# Fitting a nanobody to the helices of an Asp23/Gls24 protein

A methionine on one of the target's helices is the landmark of this site, with aromatic side chains from the starting nanobody gathered around it. The target is an Asp23/Gls24 family envelope stress response protein from Tissierellia.

Target sequence: MNKNKFENGSIKISNDIFYMITAMATIEVEGVKSIVGVPSDAEKINAKNSKKGIEINFLESGIEISVKVSVEYGQKLEEIVKKIQENIKLKVEVMTSIKVLGVNICIESVEK

Starting nanobody: EVQLVESGGGLVQAGGSLRLSCVASGIDSTLINGAWYRQPPGNERDWVATIFGSPVLYADSVKGRFTVSRDNAKNTLYLQMNSLEPEDTATYYCWDFDNDIWGQGTLVTVSS

Computed backbone of the complex, before any changes:
């Protein structure tokens, strides 16, 4: 599944879409302030900057995603983490047809 | 609420062409990023193509024959299908990234 027809140079372009989709799926969840190191303005997110707070492990059976986030004060942390995880898994799998094996969310800060 | 409506399906002979449309309607209905899927009779829904920003990704089975395009003024995604084969027979669905919604589907039947 992680193997594709692209040569080494084009593999980077294929993989970039996973970071972009993950970033957009994360910031659209209510209560998320930002991804650490990534612009909070969706229009400014690109393939390069989206990688700063997102790690993706590409395995034969699917991918594992880890995201570092800053969330709004007053959020029920367990609930917001679950919402982020569910939205990332859904949208990455629909957009790419690649199985998401797991999503790890690290809340680095809680901000007003 | 946002709704997606696919259209353009029908009966076509092998070697023929069809253009499917997916129109988004409703408040804040902007169909920018999305995917096309198809469900052959009696089978599971298969990924066909994805548009996220500028790049379009295609399933190997349709690459070179199908083209996705977007008309932002009409809030519409298109799937241009050329050189159709009987194996392309399926109900075709579009999916909208932002709203996580599917259309009702449009049936394409390719006869030999």
């Amino acid at each position: 599944m992680n193997k594709n027809k692209f040569e080494n140079g084009s593999i980077k372009i294929s993989n970039d879409i996973f970071y972009m989709i993950t970033a957009m799926a994360t910031i659209e969840v209510e209560g998320v302030k930002s991804i650490v190191g990534v612009p909070s303005d969706a229009e400014k997110i690109n393939a390069k900057n989206s990688k700063k707070g997102i790690e993706i492990n590409f395995l034969e059976s699917g991918i594992e995603i880890s995201v570092k986030v800053s969330v709004e004060y007053g959020q029920k942390l367990e609930e917001i983490v679950k919402k982020i995880q569910e939205n990332i898994k859904l949208k990455v799998e629909v957009m790419t047809s690649i199985k998401v094996l797991g999503v790890n969310i690290c809340i680095e800060s809680v901000e007003k | 609420e946002v709704q997606l409506v696919e259209s353009g399906g029908g009966l076509v002979q092998a070697g023929g062409s069809l253009r499917l449309s997916c129109v988004a309607s409703g408040i804040d209905s902007t169909l920018i990023n999305g995917a096309w899927y198809r469900q052959p009779p009696g089978n599971e829904r298969d990924w066909v193509a994805t548009i996220f920003g500028s790049p379009v990704l295609y399933a190997d089975s349709v690459k070179g024959r199908f083209t996705v395009s977007r008309d932002n003024a009409k809030n519409t995604l298109y799937l241009q299908m050329n050189s159709l084969e009987p194996e392309d027979t399926a109900t075709y669905y579009c999916w909208d990234f932002d709203n996580d919604i599917w259309g009702q589907g449009t049936l394409v039947t390719v006869s030999s």

Every structure and outcome here is a computed prediction, plausible but untested by experiment. Numbering runs sequentially along each chain, without an antibody scheme.

That methionine is target Met95, and the binder meets it with Thr50 and Phe52 from its CDR2 loop and Trp95 and Phe97 from CDR3. Next door, target Val94 lies against the binder's Trp95 and framework residues Tyr37 and Trp102. Each mutant is made from the current lead, the best design so far, and compared with it.

## 1. Asp28Gly + Phe52Leu + Pro55Met

This mutant scores far below the starting design and has no reliable predicted pose. Binder Asp28 and Pro55 have no lasting contacts to lose, whereas Phe52 covers target Ile17, Met20, Ile21, Met24 and Met95. Leucine may fill that greasy patch less well, though the three substitutions cannot be separated.

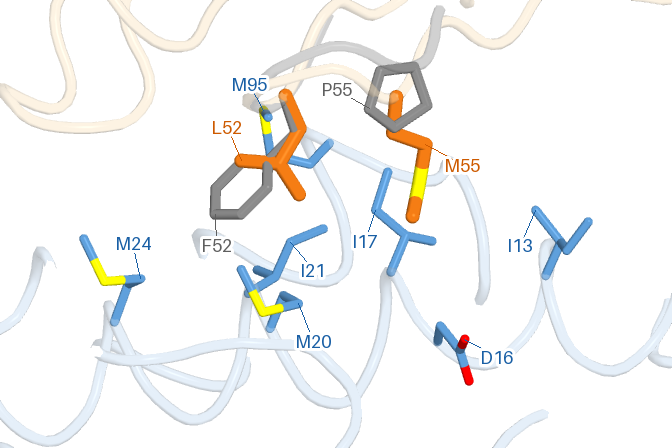
Phe52Leu and Pro55Met on the earlier pose, with old side chains gray, new ones orange, and target residues including Ile17 and Met20 blue. Each close-up shows one of several predicted models, with close polar atoms joined by dashes; the text counts only contacts that most of the models share.

## 2. Gly34Met + Phe52Leu + Phe97Tyr

Again the mutant scores far below the start, and its placement is uncertain. Both original phenylalanines press against target Ile21, Met24 and Met95, while binder Gly34 just grazes Met95. Losing one ring, adding a hydroxyl to the other and crowding in a methionine could each disturb this cluster.

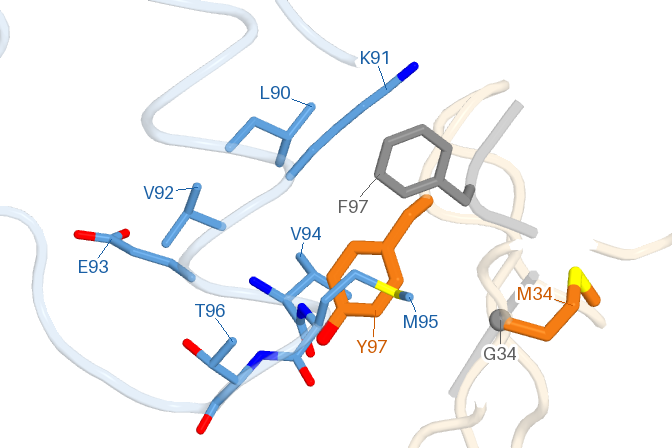
Phe97Tyr and Gly34Met overlaid on the earlier pose, near target Lys91, Val94 and Met95.

## 3. Trp95Glu + Asp100Trp

The pair scores far below the starting design, with no convincing complex. Binder Trp95 rests on target Lys91, Val94 and Met95, and Asp100 on target Leu90. Glutamate would put a charge against mostly nonpolar atoms, a likely cost that a new tryptophan elsewhere does not repay.

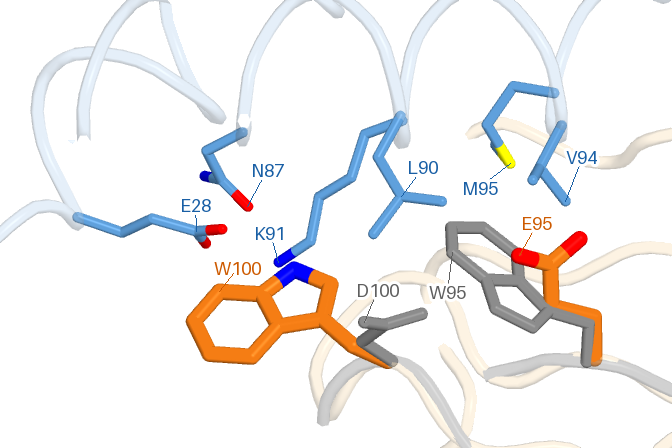
Trp95Glu and Asp100Trp on the earlier pose, beside target Leu90, Lys91 and Val94.

## 4. Leu57Val + Phe97Leu + Asp98Glu

These substitutions score far below the start, leaving the pose unresolved. Valine shortens the side chain that meets target Ile17, leucine removes the broad Phe97 ring, and glutamate keeps a negative charge where binder Asp98 already neighbors target Glu28. Preserving chemical class apparently isn't enough.

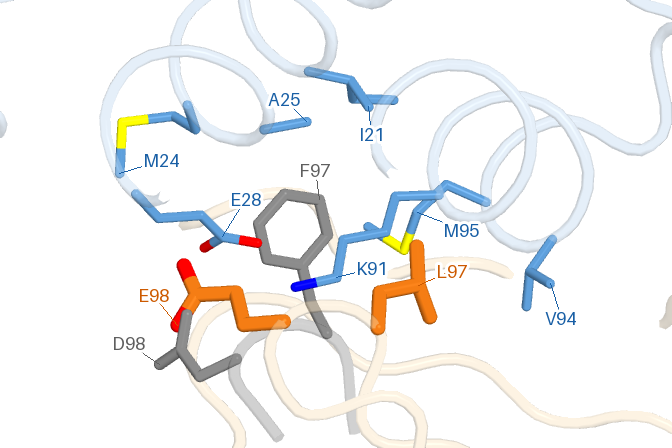
Phe97Leu and Asp98Glu laid onto the earlier pose, with target Met24, Glu28 and Lys91.

## 5. Ser54Asp + Pro55Met + Leu57Lys

This mutant scores above the start and becomes the current lead, carrying all three substitutions forward. Where proline makes no lasting contact, binder Met55 lies across target Asp16, Ile17 and Met20. Binder Lys57 gives up leucine's contact with Ile17, and position 54 stays uninvolved. The likeliest benefit is the flexible methionine covering more of the hydrophobic helix, although no mutant isolates it, and it does not rescue mutant 1.

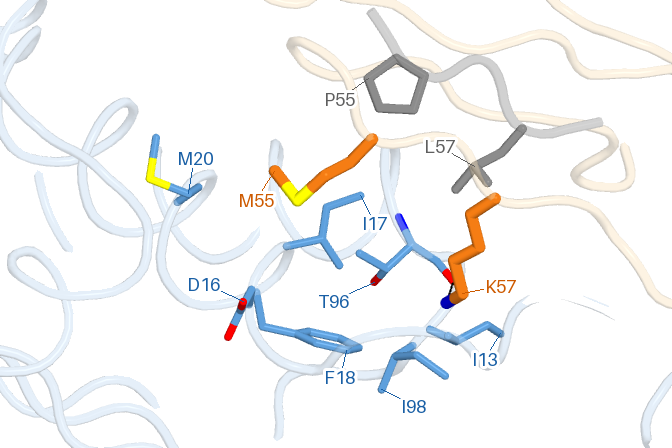
Leu57Lys and Pro55Met beside target Asp16, Ile17 and Met20.

## 6. Gly34Leu + Thr50Glu + Phe97Asp

The result scores far below the current lead and cannot be placed with confidence. Binder Thr50 hydrogen-bonds to the backbone of target Met95, and Phe97 and, faintly, Gly34 touch the same residue. Two carboxylates and extra bulk probably suit those surroundings poorly, since burying a charge means stripping away its water.

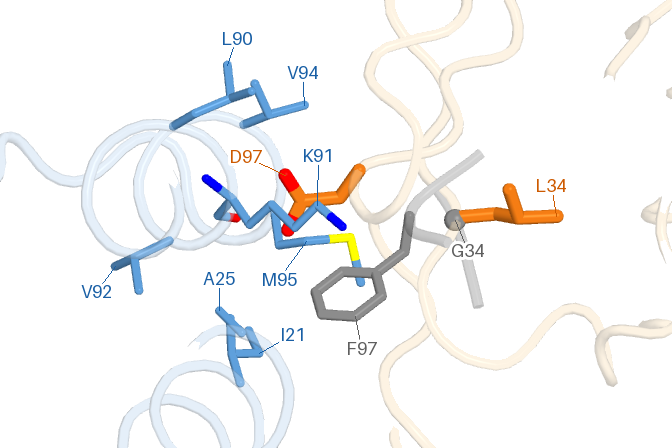
Phe97Asp and Gly34Leu on the earlier pose, near target Ile21, Lys91 and Met95.

## 7. Lys57Asp + Trp95Tyr + Phe97Val

This combination scores below the current lead. Binder Val97 keeps its backbone hydrogen bond to target Lys91 but no longer reaches Ile21 or Met24. Binder Tyr95 holds target Val94 and Met95 while losing Lys91, and Asp57 merely brushes target Asn2. The smaller side chains seem to sacrifice too much coverage, even though binder Asp98 no longer sits close to target Glu28.

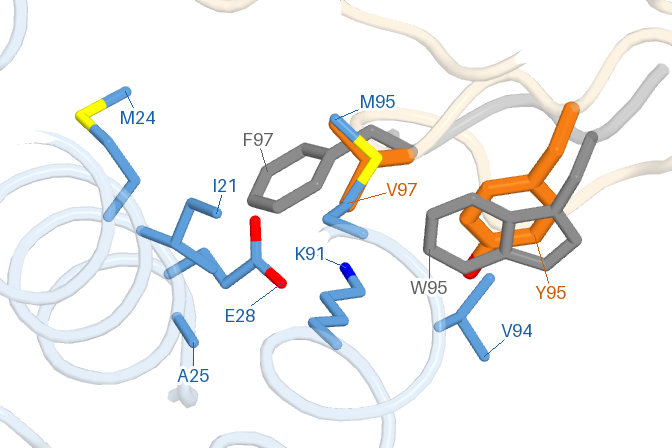
Phe97Val and Trp95Tyr with target Ile21, Met24, Lys91 and Met95.

## 8. Thr50Ala + Lys57Arg + Asp100Lys

The mutant scores far below the current lead, and no dependable pose emerges. Alanine lacks the hydroxyl that threonine can offer the backbone of target Met95. Binder Lys100, replacing a contact with target Leu90, might also be repelled by target Lys91. Either is an easier explanation than arginine at the largely unengaged position 57.

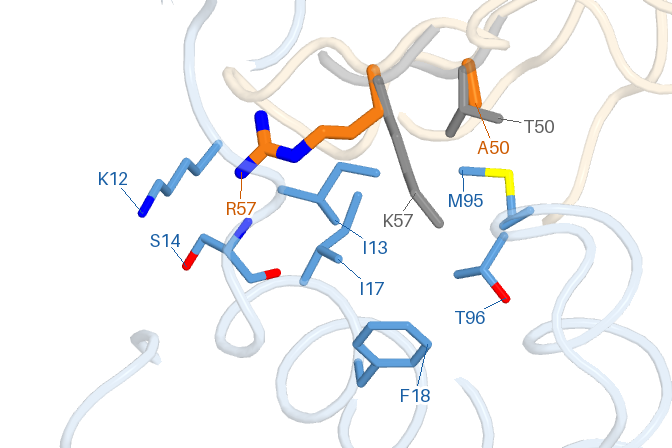
Lys57Arg and Thr50Ala overlaid on the earlier pose, with target Ser14, Ile17 and Met95.

## 9. Asp98His + Asp100Ser

This pair scores above the current lead, and both substitutions are kept. Binder Asp98 places a negative charge near target Glu28; His98 removes that pairing and makes a backbone hydrogen bond to target Lys91. Binder Ser100 only skims target Leu90 and Lys91, where aspartate leans on Leu90, while Phe97 gains contact with target Ala25. Relief of charge repulsion is a reasonable explanation, but the credit belongs to the pair.

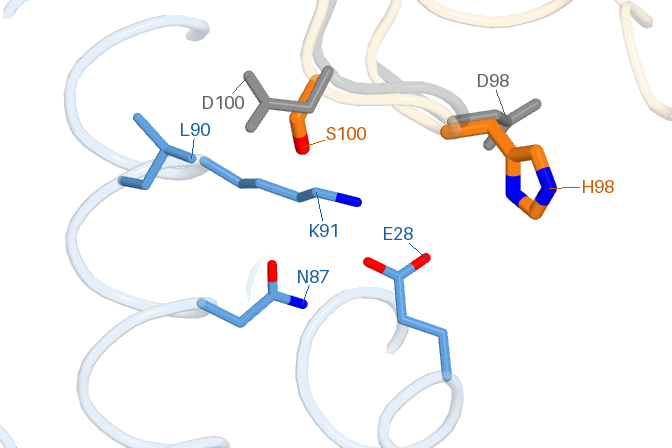
Asp98His and Asp100Ser near target Glu28, Leu90 and Lys91.

## 10. Ala35Tyr + Phe52Ile + Trp95Phe

This trio scores far below the new lead, and the nanobody shifts. Binder Tyr35 presses on target Val94 and Met95, which alanine only grazes, but Ile52 loses target Ile17 and Met95, and Phe95 has no stable contact. The Thr50 hydrogen bond also goes, as does Tyr37's packing against Val94. The added tyrosine may displace more than it supplies.

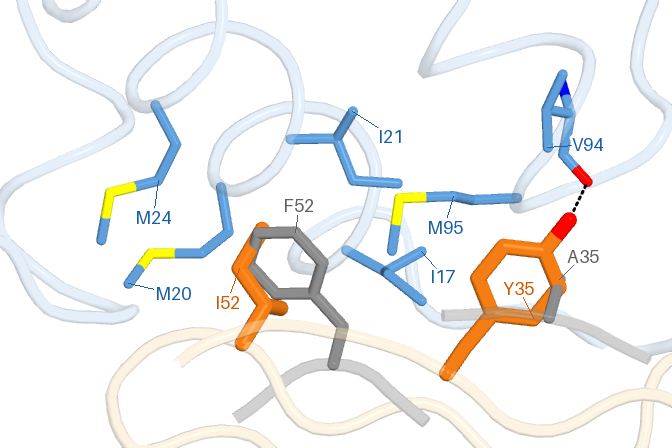
Phe52Ile and Ala35Tyr with target Met20, Met24, Val94 and Met95.

## 11. Asn33Leu + Phe52Gly + Ser100Thr

Here too the mutant scores far below the current lead. In a shifted pose, binder Leu33 goes from asparagine's faint contact to covering target Met20, Ile21, Met24 and Met95, while Gly52 hardly reaches the helix. Binder Thr100 drifts free and His98 loses its hydrogen bond. Covering the patch from another loop appears a poor replacement for a large side chain at 52.

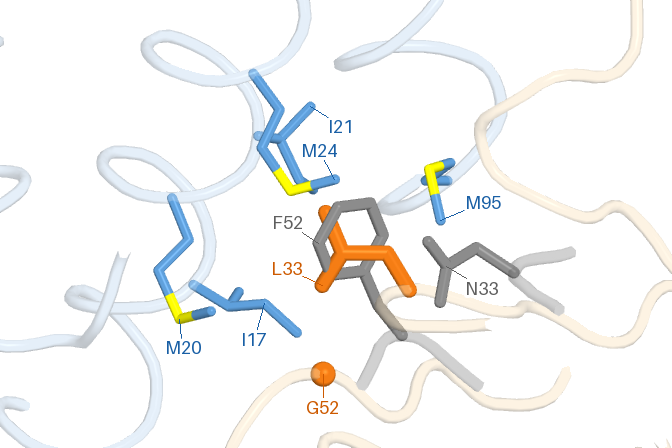
Phe52Gly and Asn33Leu beside target Met20, Ile21 and Met24.

## 12. Asn33His + Gly34Ser + Phe52Met

This mutant scores about level with the current lead, which stays in place. Binder Met52 reaches the same target residues as phenylalanine: Ile17, Met20, Ile21, Met24 and Met95. Binder positions 33 and 34 remain marginal. A long, pliable hydrophobic side chain can apparently stand in for the ring.

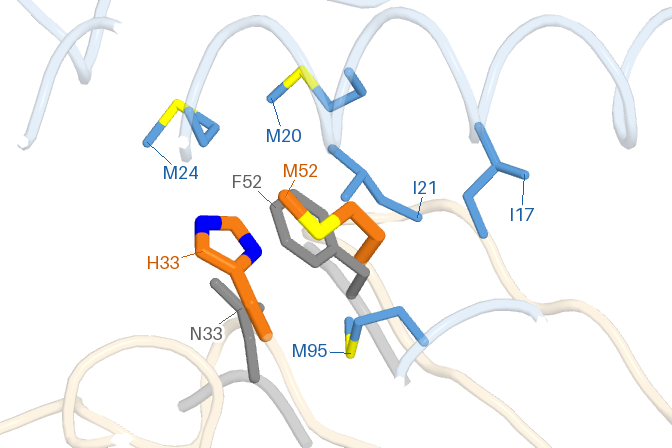
Phe52Met and Asn33His with target Ile17, Met24 and Met95.

## 13. Lys57Gly + Phe97Leu + Ser100Thr

The mutant scores below the current lead, and its pose moves. Binder Leu97 retains target Lys91 and Met95 but lets go of Ile21, Met24 and Ala25, and the backbone hydrogen bonds from binder 97 and 98 vanish. Gly57 drops lysine's light contacts, and Met55 loses target Asp16 and Met20. Closer packing of Thr100 on target Leu90 and Lys91 seems too little compensation.

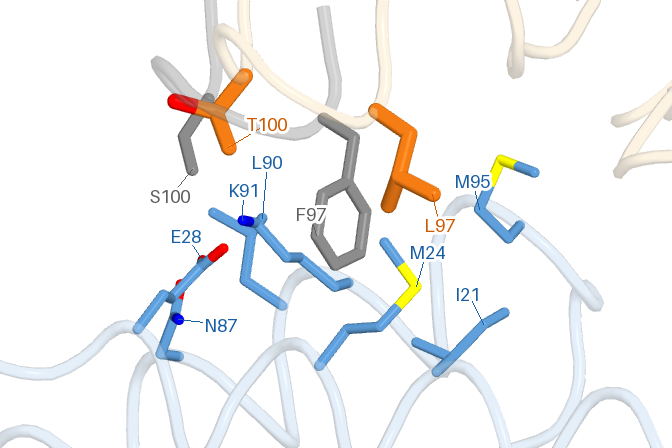
Phe97Leu and Ser100Thr near target Met24, Leu90 and Lys91.

## 14. Lys57Ile + Trp95Gln

These two score far below the current lead, with the nanobody in a different pose. Binder Ile57 occupies target Met20, Ile21 and Met24, whereas lysine only brushes Ser14 and Ile17. Binder Gln95 keeps just a trace of contact with target Met95. Losing the tryptophan anchor while adding a greasy residue elsewhere may encourage the rearrangement.

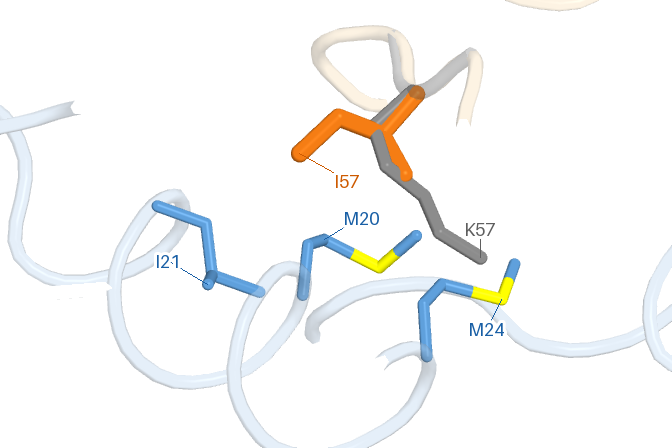
Lys57Ile by target Met20, Ile21 and Met24, with the old binder laid onto the new pose.

## 15. Met55Val + Trp95Gly

This pair scores far below the current lead and yields no trustworthy pose. Glycine deletes the whole side chain that meets target Lys91, Val94 and Met95, probably leaving a cavity. Valine also has less reach than methionine toward target Asp16, Ile17 and Met20.

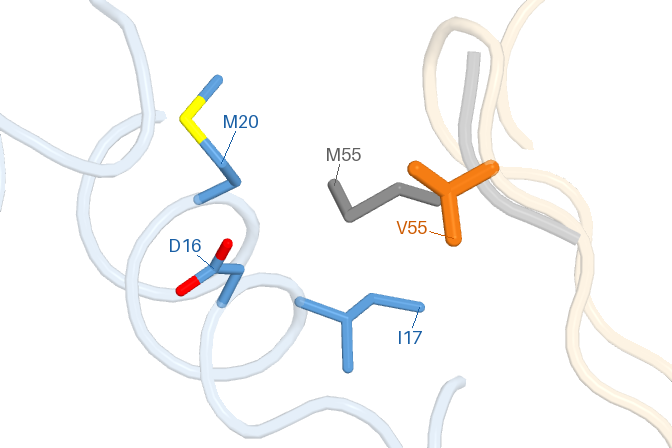
Met55Val on the earlier pose, with target Asp16, Ile17 and Met20.

## 16. Thr50Ile + Phe97Arg + His98Arg

Scoring far below the current lead, this mutant also lacks a settled placement. Isoleucine removes the hydroxyl beside target Met95, and Arg97 brings charge to phenylalanine's hydrophobic seat. Both arginines replace residues that hydrogen-bond to target Lys91, whose positive charge could repel them despite the nearby Glu28.

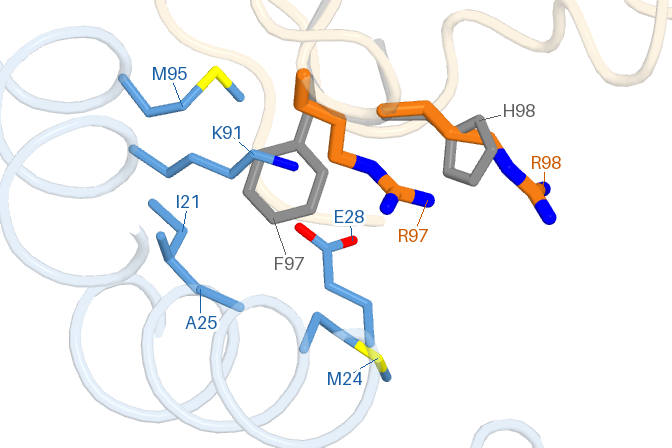
Phe97Arg and His98Arg laid onto the earlier pose, near target Glu28, Lys91 and Met95.

## 17. Ile51Phe + Phe52Ile

The double substitution scores below the current lead, which the contacts do not fully explain. Binder Ile52 touches the same residues as phenylalanine, and position 51 still only grazes target Met95. Binder Phe97 loses target Ile21, yet Trp47 gains a hydrogen bond to the Met95 backbone and His98 gains one to target Glu28.

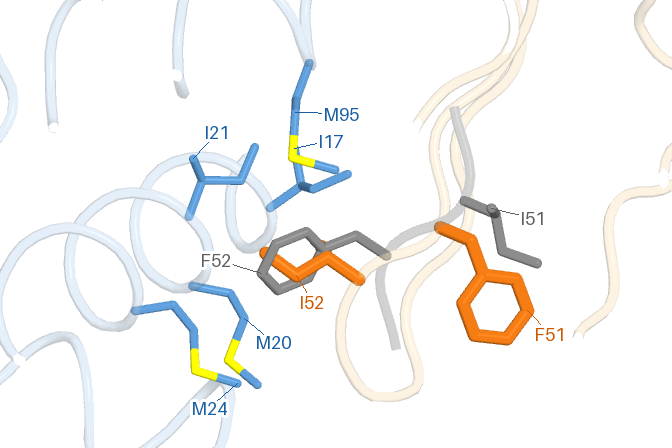
Phe52Ile and Ile51Phe with target Ile17, Ile21 and Met95.

## 18. Phe52Met + Trp95Ile + Phe97Trp

This mutant scores far below the current lead. Binder Trp97 keeps phenylalanine's contacts and adds a hydrogen bond to target Glu28, but the pose shifts. Binder Ile95 holds only target Val94, Met52 loses target Met95, His98 loses its hydrogen bond, and Tyr37 and Trp102 no longer rest on Val94. Since mutant 12 tolerates Met52, suspicion falls on the CDR3 substitutions.

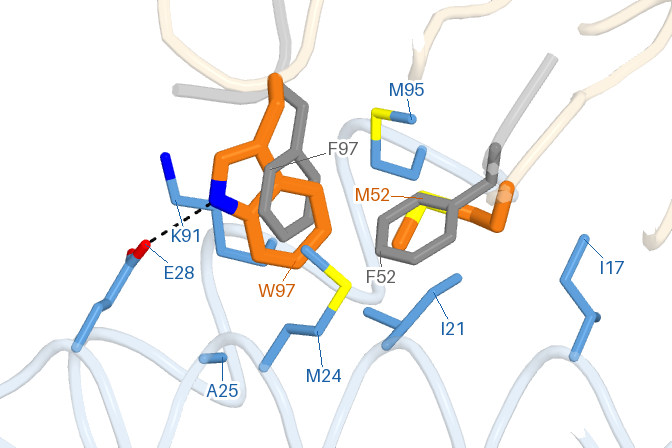
Phe97Trp and Phe52Met beside target Met24, Glu28 and Lys91.

## What this target wants

The best design is mutant 9, which carries Ser54Asp + Pro55Met + Leu57Lys + Asp98His + Asp100Ser. It scores far above the start and has a confidently predicted interface.

Final nanobody: EVQLVESGGGLVQAGGSLRLSCVASGIDSTLINGAWYRQPPGNERDWVATIFGDMVKYADSVKGRFTVSRDNAKNTLYLQMNSLEPEDTATYYCWDFHNSIWGQGTLVTVSS

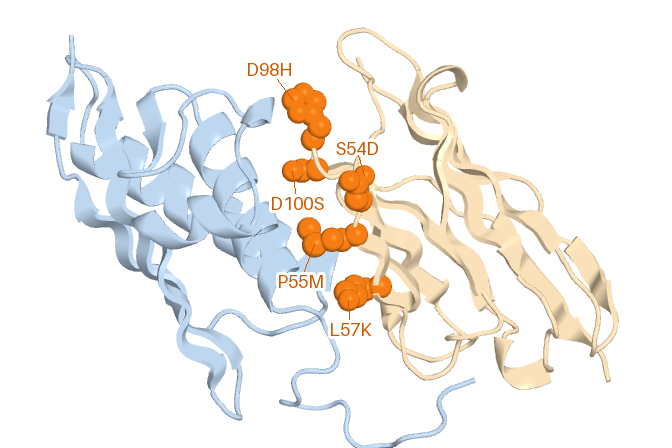
The final complex, with the target pale blue, the binder pale orange and side chains that differ from the start as orange spheres.

The predictions favor large hydrophobic side chains around target Met95. Binder position 52 suits phenylalanine, or possibly methionine, spanning the target helix from Ile17 to Met24. Binder Phe97 bridges that helix and target Lys91, while Trp95 joins Tyr37 and Trp102 around target Val94. Every mutant replacing binder Thr50, Trp95 or Phe97 scores lower, though always alongside other substitutions.

Around this core, the predictions favor methionine at binder 55 to extend coverage, a nonacidic residue such as histidine at 98, and intact hydrogen bonds from Tyr37 and Thr50 to the target backbone. Binder positions 54, 57 and 100 can be polar. The predictions argue against charging or shrinking the core, adding much bulk at 34 or 35, and gaining new contacts at the price of moving the nanobody off its existing ones.